# Substitutions in an antibody Fv against S-adenosylhomocysteine hydrolase

The starting design was an antibody Fv seated against loops and neighbouring helices of a bacterial S-adenosylhomocysteine hydrolase. All structures and binding effects were computed, not measured.

Target sequence: MKTSKVKQRILDYLSARPDENAFIRSEFNALSKSRSGVDKAIRALVAEGLLVRGGYGVLVRGKVGTLTGAVIPAVPVDQFSREVLQKLGVSYGPNSALRAYNDDRSTQIPVWLAYEIGGSRIVRKIYSGKRMVNYERRGKWVPMSR

Starting design: VH: QVQLQESGPGLVKPSETLSLTCTVSGFSISSSEWHWVRQAPGKGLEWLGVIDKKGRTKYNTPFTSRLTISVDTSKNQFSLKLSSVTAADTAVYYCARDYPSSLDHWGQGTLVTVSS VL: EIVLTQSPDFQSVTPKEKVTITCRASQSVLGFLHWYQQKPDQSPKLLIKHTSILVSGIPSRFSGSGSGTDFTLTINSLEAEDAATYYCQQQAGGTITFGQGTKLEIK

This is the structural model for those sequences.
């Protein structure tokens, strides 16, 4: 079957943005009135390895991992998560553990990927494999399901 | 802008080791994966291998016993050594950047001749 | 090893005509199939990445299509500067192979 018109429009959208690695599902809304048509095209692009799922409504350019041969995100989750938060309009900064380390109030280097998001209501589920983004809102951890 | 430049001897004697270095400018070597590709005169392109920022490699099967690719992140360089060369190893050698998942920048290539 | 077979090996073409070059993979390469142009004494130049994505700065007369094992490079209105050798390249599974090349000449 030939590439659908919707799939081609997504490909054109991605080609127009060579410096972006992460895309929010809603960016594709204007490409077709058919939500199911867009979702079908996304599934095809994921099956082809051109996109990888990186969270709820989060799509990342795919690449082939050098050693494993597996399709993985083209950039690490710490980079694509910042792209996602920027596109969502979320102001983000270092969380409490990183601030304590940077201010010499702790000697432990933080091991979690986490952001302080202030008063933002947006807590997007973002992940790569087992590594998941965590959030603090005004210094308090935000519970994340699943 | 990203630039790659191959350097090394243009003439190597049979049975010796071919050694080349690729110098990367305009981009951090730690941010991509890096390839060597060669082309014998009048022939097609032949992939040799790839290295990542941690020094992990994958080589094309015919070269696994003779090829070593290494990276020096402090110099923003990666290198190729091909041991026990013969006339069949005479080729133009290219370095190339993999970013993302295509070889989007190539060096100018350097001809290496294997001859007595 | 994934073998890429291009067709034709050589083609002599008239300017402004449409040219089609095919690449067949011995097994699926997903969407990781790329096209390069190489002019004499020059490095390969990436034209199309990931089957159909035209690289910035490449003329729109170039296009790519296909999926899985069968891929096509099309030049819709050939120009004299398009005389070159064209290679397909796959990167599925972490290893790279190239097609044998297709040489285009201008009549």
């Amino acid at each position: 079957m030939k590439t659908s018109k919707v799939k081609q429009r997504i490909l054109d959208y991605l080609s127009a943005r060579p410096d972006e690695n992460a895309f929010i599902r809603s960016e594709f809304n204007a490409l077709s009135k058919s939500r199911s048509g867009v979702d079908k095209a996304i599934r095809a692009l994921v099956a082809e390895g051109l996109l990888v799922r990186g969270g709820y409504g989060v799509l990342v350019r795919g690449k082939v991992g050098t050693l494993t041969g597996a399709v993985i995100p083209a950039v690490p989750v710490d980079q694509f998560s910042r792209e996602v938060l920027q596109k969502l309009g979320v102001s983000y900064g270092p969380n409490s553990a990183l601030r304590a380390y940077n201010d010499d109030r702790s000697t432990q280097i933080p091991v979690w990927l986490a952001y302080e998001i202030g008063g933002s209501r947006i807590v997007r589920k973002i992940y790569s494999g087992k590594r998941m983004v965590n959030y603090e809102r005004r210094g308090k951890w935000v519970p994340m399901s699943r | 802008q990203v630039q790659l430049q191959e350097s090394g001897p243009g003439l190597v004697k049979p049975s010796e080791t071919l050694s080349l270095t690729c110098t990367v400018s305009g981009f951090s070597i730690s941010s991509s994966e890096w390839h060597w590709v060669r082309q014998a005169p009048g022939k097609g392109l032949e992939w040799l291998g790839v290295i990542d920022k941690k020094g992990r490699t994958k080589y094309n099967t015919p070269f696994t016993s003779r090829l070593t690719i290494s990276v020096d992140t402090s110099k923003n360089q990666f290198s190729l050594k091909l041991s026990s060369v013969t006339a069949a190893d005479t080729a133009v050698y290219y370095c190339a950047r993999d970013y993302p998942s295509s070889l989007d920048h190539w060096g100018q290539g350097t001809l290496v001749t294997v001859s007595s | 090893e994934i073998v890429l077979t291009q067709s034709p090996d050589f083609q002599s073409v008239t300017p402004k005509e449409k040219v089609t070059i095919t690449c067949r993979a011995s097994q699926s390469v997903l969407g990781f199939l790329h096209w390069y142009q190489q002019k004499p004494d020059q490095s390969p130049k990436l034209l199309i990445k990931h089957t159909s994505i035209l690289v910035s700065g490449i003329p729109s007369r170039f296009s790519g299509s296909g999926s899985g094992t069968d891929f096509t490079l099309t030049i819709n209105s050939l120009e004299a500067e398009d005389a070159a050798t064209y290679y397909c390249q796959q990167q599925a599974g972490g290893t790279i192979t190239f097609g044998q090349g297709t040489k285009l000449e201008i009549k």

Binder residues are marked HC (heavy chain) or LC (light chain) and numbered sequentially along each chain. HC Glu33, Val50, Arg56 and Lys58 gathered around target Thr66 and Leu67, while HC Ser101 and LC Phe32 met the strand carrying target Lys63 and Val64. LC Leu30, Gly31 and His50 lay along target Glu48 and Leu50, and LC Ile53 reached target Ser15.

## LC Q91L

LC Gln91, in CDR-L3, only grazed target Val64. Replacing it with leucine decreased predicted affinity, so the starting design remained the baseline. The mutant could not be placed reliably, and its contacts offered no explanation.

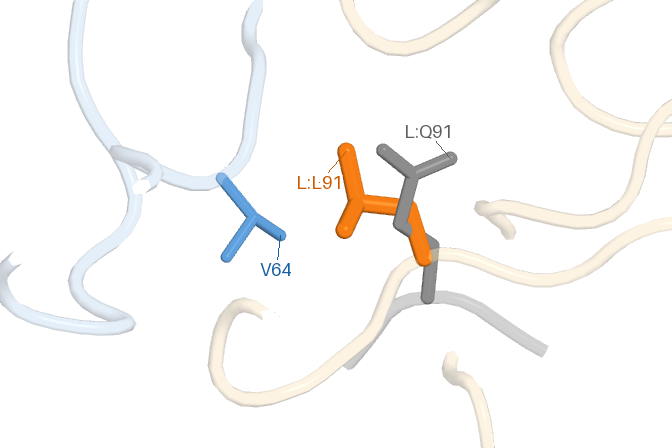
LC Q91L beside target Val64, with the old side chain gray, the new one orange and the target blue. Each close-up shows one of several predicted models, with close polar atoms joined by dashes; the description keeps to bonds found in a majority of the models.

## HC S101N and LC F32Y

Asparagine replaced HC Ser101, which rested against target Lys63 and hydrogen-bonded to the Val64 backbone. Tyrosine replaced LC Phe32, which nestled among target Gly49, Gly62, Lys63, Val64 and Val71. Predicted binding was much weaker, and neither was kept. No dependable pose emerged, though either larger side chain may have crowded the target strand.

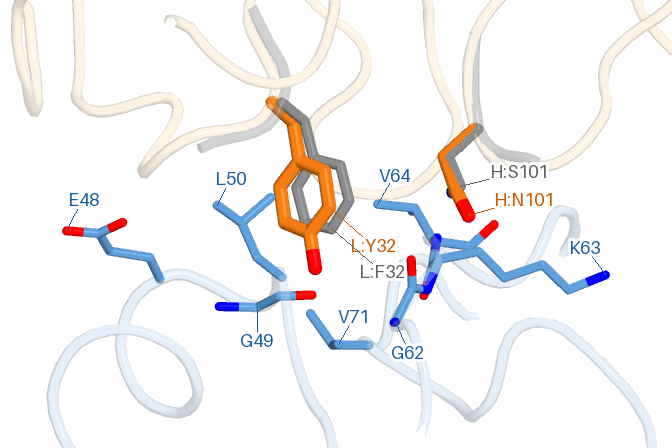
LC F32Y and HC S101N laid onto the earlier pose, near target Gly49, Lys63 and Val64.

## HC V50T and LC G93Y

This mutant put threonine at HC Val50, which contacted target Thr66, and tyrosine at LC Gly93, which skimmed target Val64 and Gly69. Predicted affinity increased, making it the new baseline.

Both new residues touched those same partners only lightly. Elsewhere, LC Phe32 traded target Val71 for Leu50, and LC Ser52 gained a hydrogen bond to target Gln8. HC Lys58 lost its bond to the target Thr66 backbone, and LC Ile53 left target Ser15. The interface may have settled differently, but neither substitution could be credited alone.

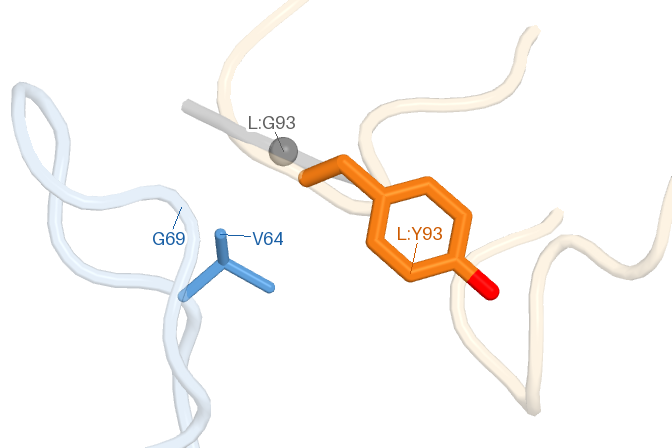
LC G93Y beside target Val64 and Gly69.

## LC G94M

LC Gly94, in glancing contact with target Val64, Gly65, Thr66 and Gly69, became methionine. A large decrease in predicted affinity left the baseline unchanged. The mutant's placement was uncertain; there was probably little room for a long side chain so near the target loop.

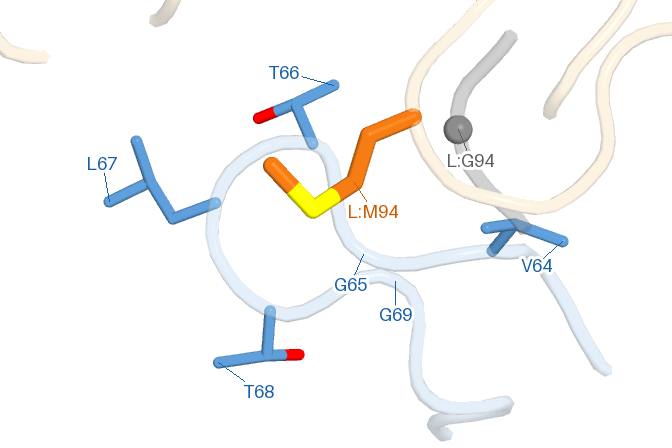
LC G94M beside target Val64 through Gly69.

## LC L30K

Lysine replaced LC Leu30, which leaned on target Glu48 from CDR-L1. Predicted binding became far weaker, and leucine stayed. The lysine still lay against Glu48 but formed no salt bridge, while LC Ser52 lost its bond to target Gln8. The site may suit a nonpolar side chain better than a partly buried charge.

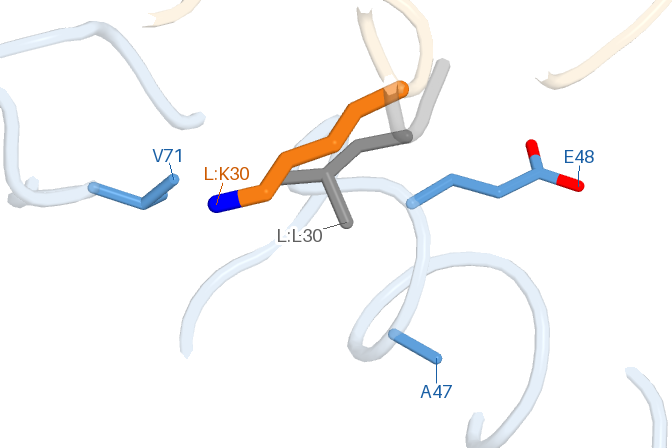
LC L30K with target Ala47, Glu48 and Val71.

## LC I53T

LC Ile53, in CDR-L2, now sat against target Leu11 and was changed to threonine. Predicted binding was stronger, and the substitution joined the baseline. Threonine merely brushed target Leu11 and Ser15, but the backbone of LC Ser52 gained a hydrogen bond to target Gln8. A smaller, more polar residue perhaps let the loop fit the helix better.

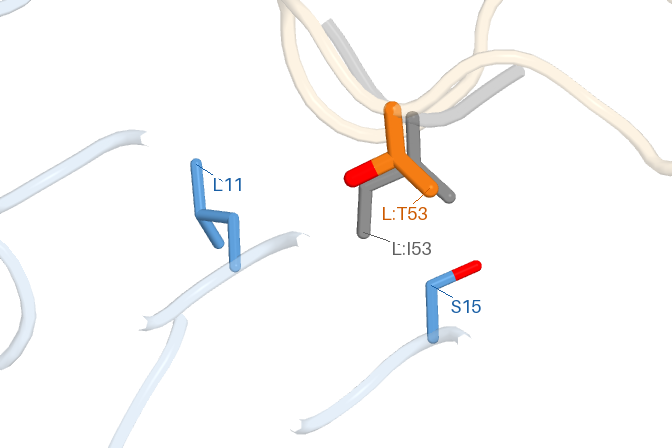
LC I53T beside target Leu11 and Ser15.

## HC E33S and HC S101N

HC Glu33, hydrogen-bonded to target Thr66, became serine, and HC Ser101, bonded to the target Val64 backbone, became asparagine. Predicted affinity decreased sharply, and both were dropped. HC Ser33 lost the Thr66 bond, whereas HC Asn101 kept its backbone bond and contacted target Lys63 and Val64. The missing bond was a plausible cause, although asparagine had also featured in an earlier large decrease.

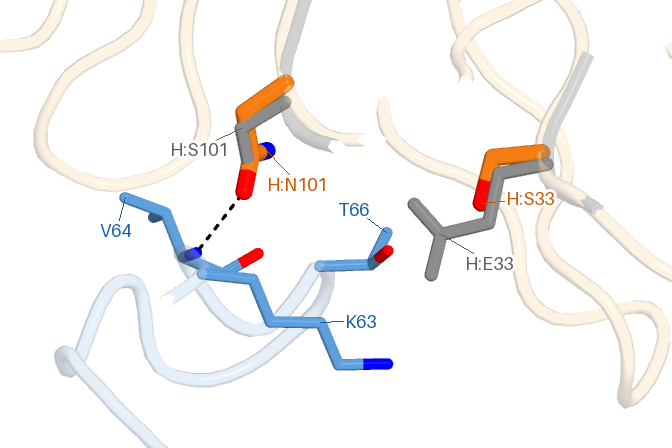
HC E33S and HC S101N with target Lys63, Val64 and Thr66.

## HC R56V

Valine was tried in place of HC Arg56, which lay against target Leu67. Predicted affinity was essentially unchanged, and the baseline kept arginine. Valine preserved the contact, suggesting that nonpolar surface mattered more here than charge.

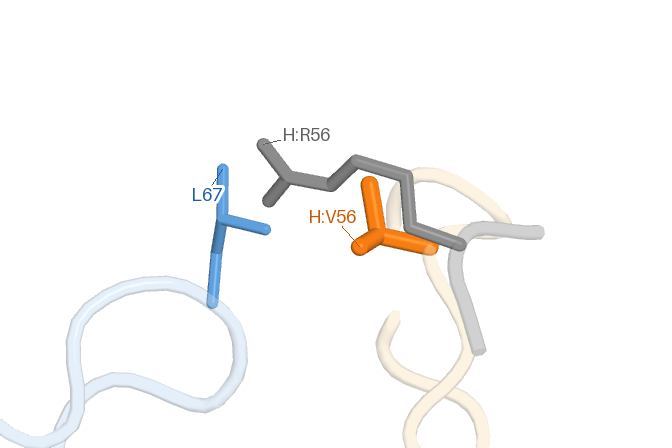
HC R56V beside target Leu67.

## HC T50V and LC S52Y

HC Thr50, by now resting on target Thr66, reverted to valine, while LC Ser52, hydrogen-bonded to target Gln8, became tyrosine. The pair gave stronger predicted binding and was carried forward.

LC Tyr52 hydrogen-bonded to target Lys7 and Glu48 and pressed against both, as well as Leu11 and Leu50. HC Val50 still met target Thr66, HC Glu33 added packing there, and HC Lys58 gained bonds to the target Thr66 and Leu67 backbones. The ring's broad reach probably helped, though valine may also have contributed.

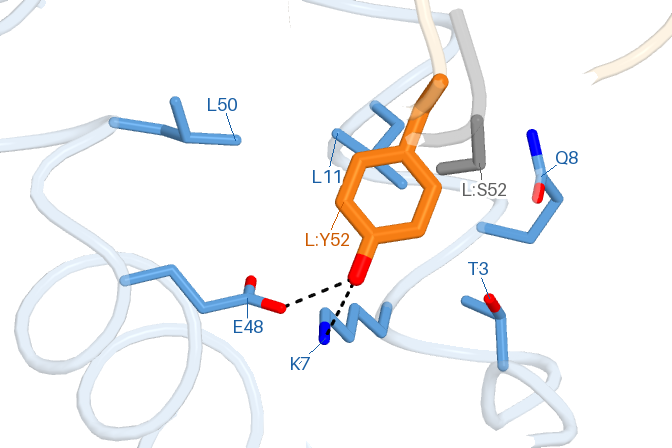
LC S52Y among target Lys7, Gln8, Leu11, Glu48 and Leu50.

## HC S101K and LC Q91F

Lysine replaced HC Ser101, the partner of target Lys63 and Val64, and phenylalanine replaced LC Gln91 at the edge of Val64. Predicted binding was far weaker, so the baseline stood. The Fv adopted a different pose, with HC Lys101 against target Tyr101, Asn102 and Asp104, and LC Phe91 against target Asn102. The original site probably could not accommodate one or both bulkier residues.

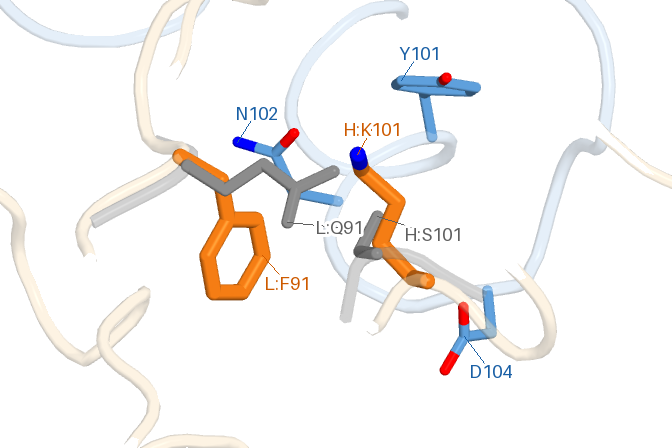
HC S101K and LC Q91F near target Tyr101, Asn102 and Asp104, with the old binder laid onto the new pose.

## HC D52F and LC Y93S

HC Asp52, just touching target Leu67, became phenylalanine, and LC Tyr93, lightly meeting target Val64 and Gly69, became serine. Together they greatly decreased predicted affinity and were set aside. LC Ser93 kept the faint contacts. HC Phe52 lodged against target Thr66, which lost its packing with HC Glu33 and Val50 and its bond to HC Lys58. The ring may have displaced these partners, but its effect was not separated from losing tyrosine.

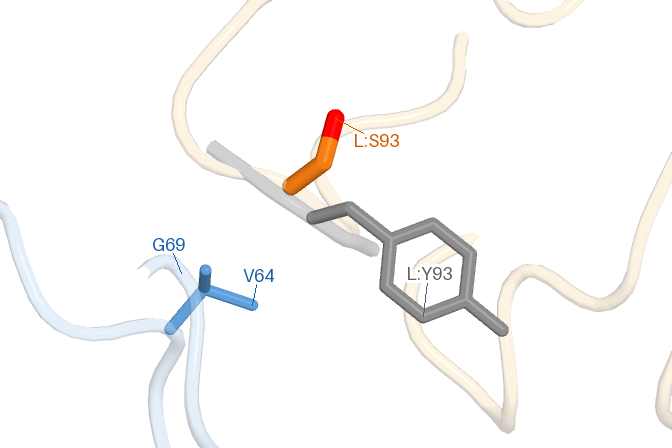
LC Y93S beside target Val64 and Gly69.

## LC Y52V

LC Tyr52, spanning target Lys7, Leu11, Glu48 and Leu50, was shortened to valine. Much weaker predicted binding followed, and tyrosine was retained. Valine made no hydrogen bonds and only skimmed target Thr3, Gln8 and Leu11. This single substitution showed that tyrosine mattered, presumably for both its ring and its hydroxyl.

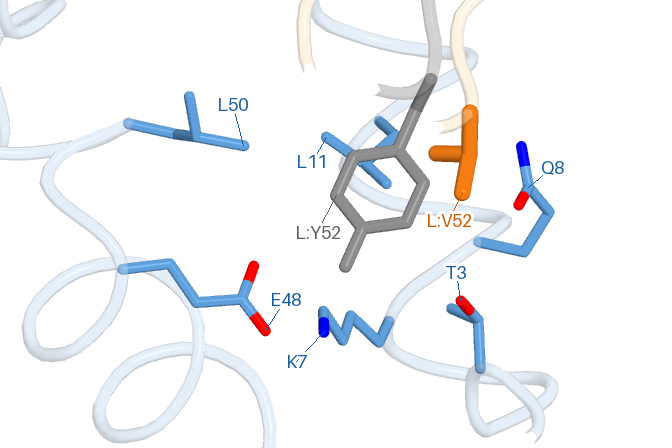
LC Y52V among target Thr3, Lys7, Gln8, Leu11, Glu48 and Leu50.

## LC Y52S and LC G94S

Serine replaced both LC Tyr52, bonded to target Lys7 and Glu48, and LC Gly94, beside the target Thr66 loop. Predicted affinity decreased steeply, and the baseline held. LC Ser52 bonded only to target Gln8, LC Ser94 brushed target Thr66 through Gly69, and HC Lys58 lost its hold on that loop. Both patches may have contributed to the decrease.

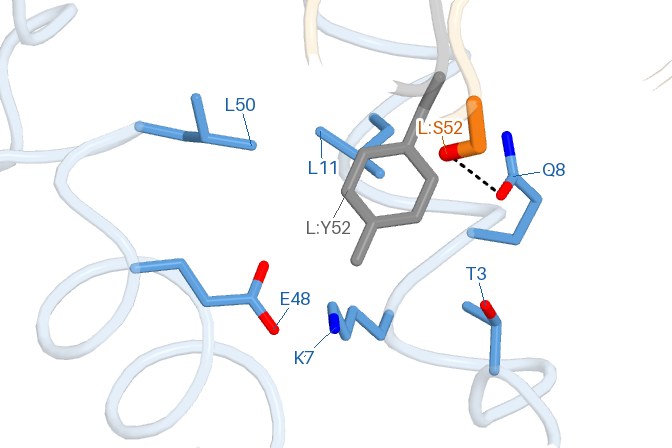
LC Y52S with target Lys7, Gln8, Leu11, Glu48 and Leu50.

## LC F32Q

Glutamine took the place of LC Phe32, which sat among target Gly49, Leu50, Gly62, Lys63 and Val64. With predicted binding much weaker, the substitution was not kept. No reliable pose was found, but a flexible amide would probably fill this site less well than a flat, nonpolar ring.

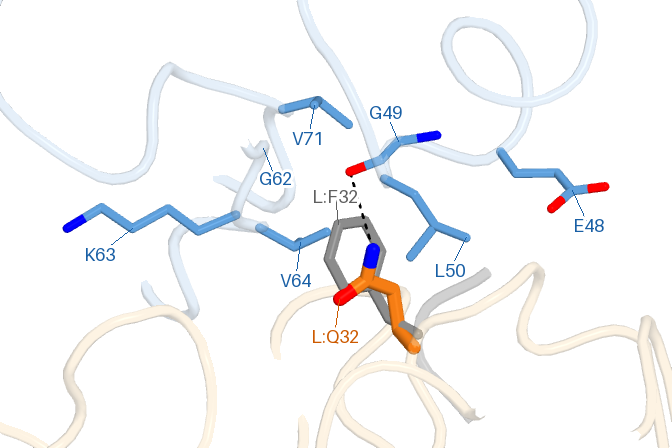
LC F32Q among target Gly49, Leu50, Gly62, Lys63 and Val64.

## LC Y52S and LC Q91R

LC Tyr52, bridging target Lys7 and Glu48, became serine, while LC Gln91, grazing target Val64, became arginine. Predicted affinity decreased greatly, and neither was adopted. LC Ser52 bonded to target Gln8 and LC Arg91 to target Thr66, but HC Lys58 lost its bond to Thr66 and its packing against target Leu67. The new bonds apparently could not offset these losses and the missing ring.

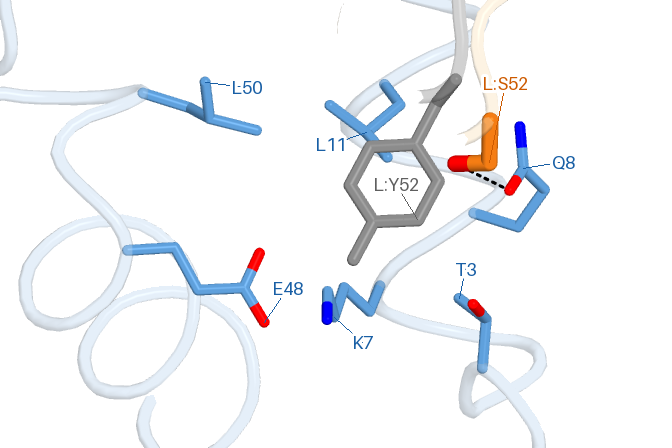
LC Y52S near target Lys7, Gln8, Leu11, Glu48 and Leu50.

## The design with LC S52Y, I53T and G93Y

The best design overall carried these three substitutions, with HC position 50 back at valine. Its interface was modelled with confidence, and its predicted binding was far stronger than the starting design's.

Final design: VH: QVQLQESGPGLVKPSETLSLTCTVSGFSISSSEWHWVRQAPGKGLEWLGVIDKKGRTKYNTPFTSRLTISVDTSKNQFSLKLSSVTAADTAVYYCARDYPSSLDHWGQGTLVTVSS VL: EIVLTQSPDFQSVTPKEKVTITCRASQSVLGFLHWYQQKPDQSPKLLIKHTYTLVSGIPSRFSGSGSGTDFTLTINSLEAEDAATYYCQQQAYGTITFGQGTKLEIK

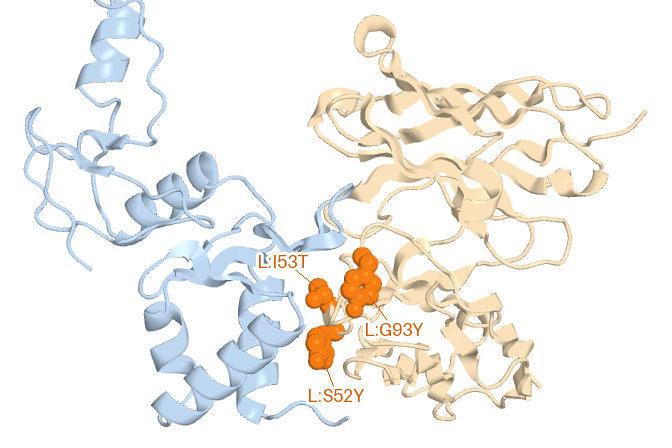
The whole final complex, with the target pale blue, the binder pale orange and side chains that differ from the start as orange spheres.

The predictions favored two aromatic anchors: LC Phe32 against target Gly49, Leu50 and the Gly62 to Val64 strand, and LC Tyr52 linking target Lys7 and Glu48. Nearby, they preferred leucine to lysine at LC 30 and threonine to isoleucine at LC 53. Along target Val64 to Leu67, they favored keeping the hydrogen bonds from HC Glu33, Lys58 and the small Ser101, while HC 56 accepted arginine or valine. LC Tyr93 was worth retaining, though never tested alone.

The predictions argued against shrinking LC Tyr52, making LC Phe32 polar or putting leucine at LC Gln91. They also disfavored added bulk near the target Thr66 loop, most clearly at LC Gly94 and, from paired substitutions only, at HC Asp52 and Ser101.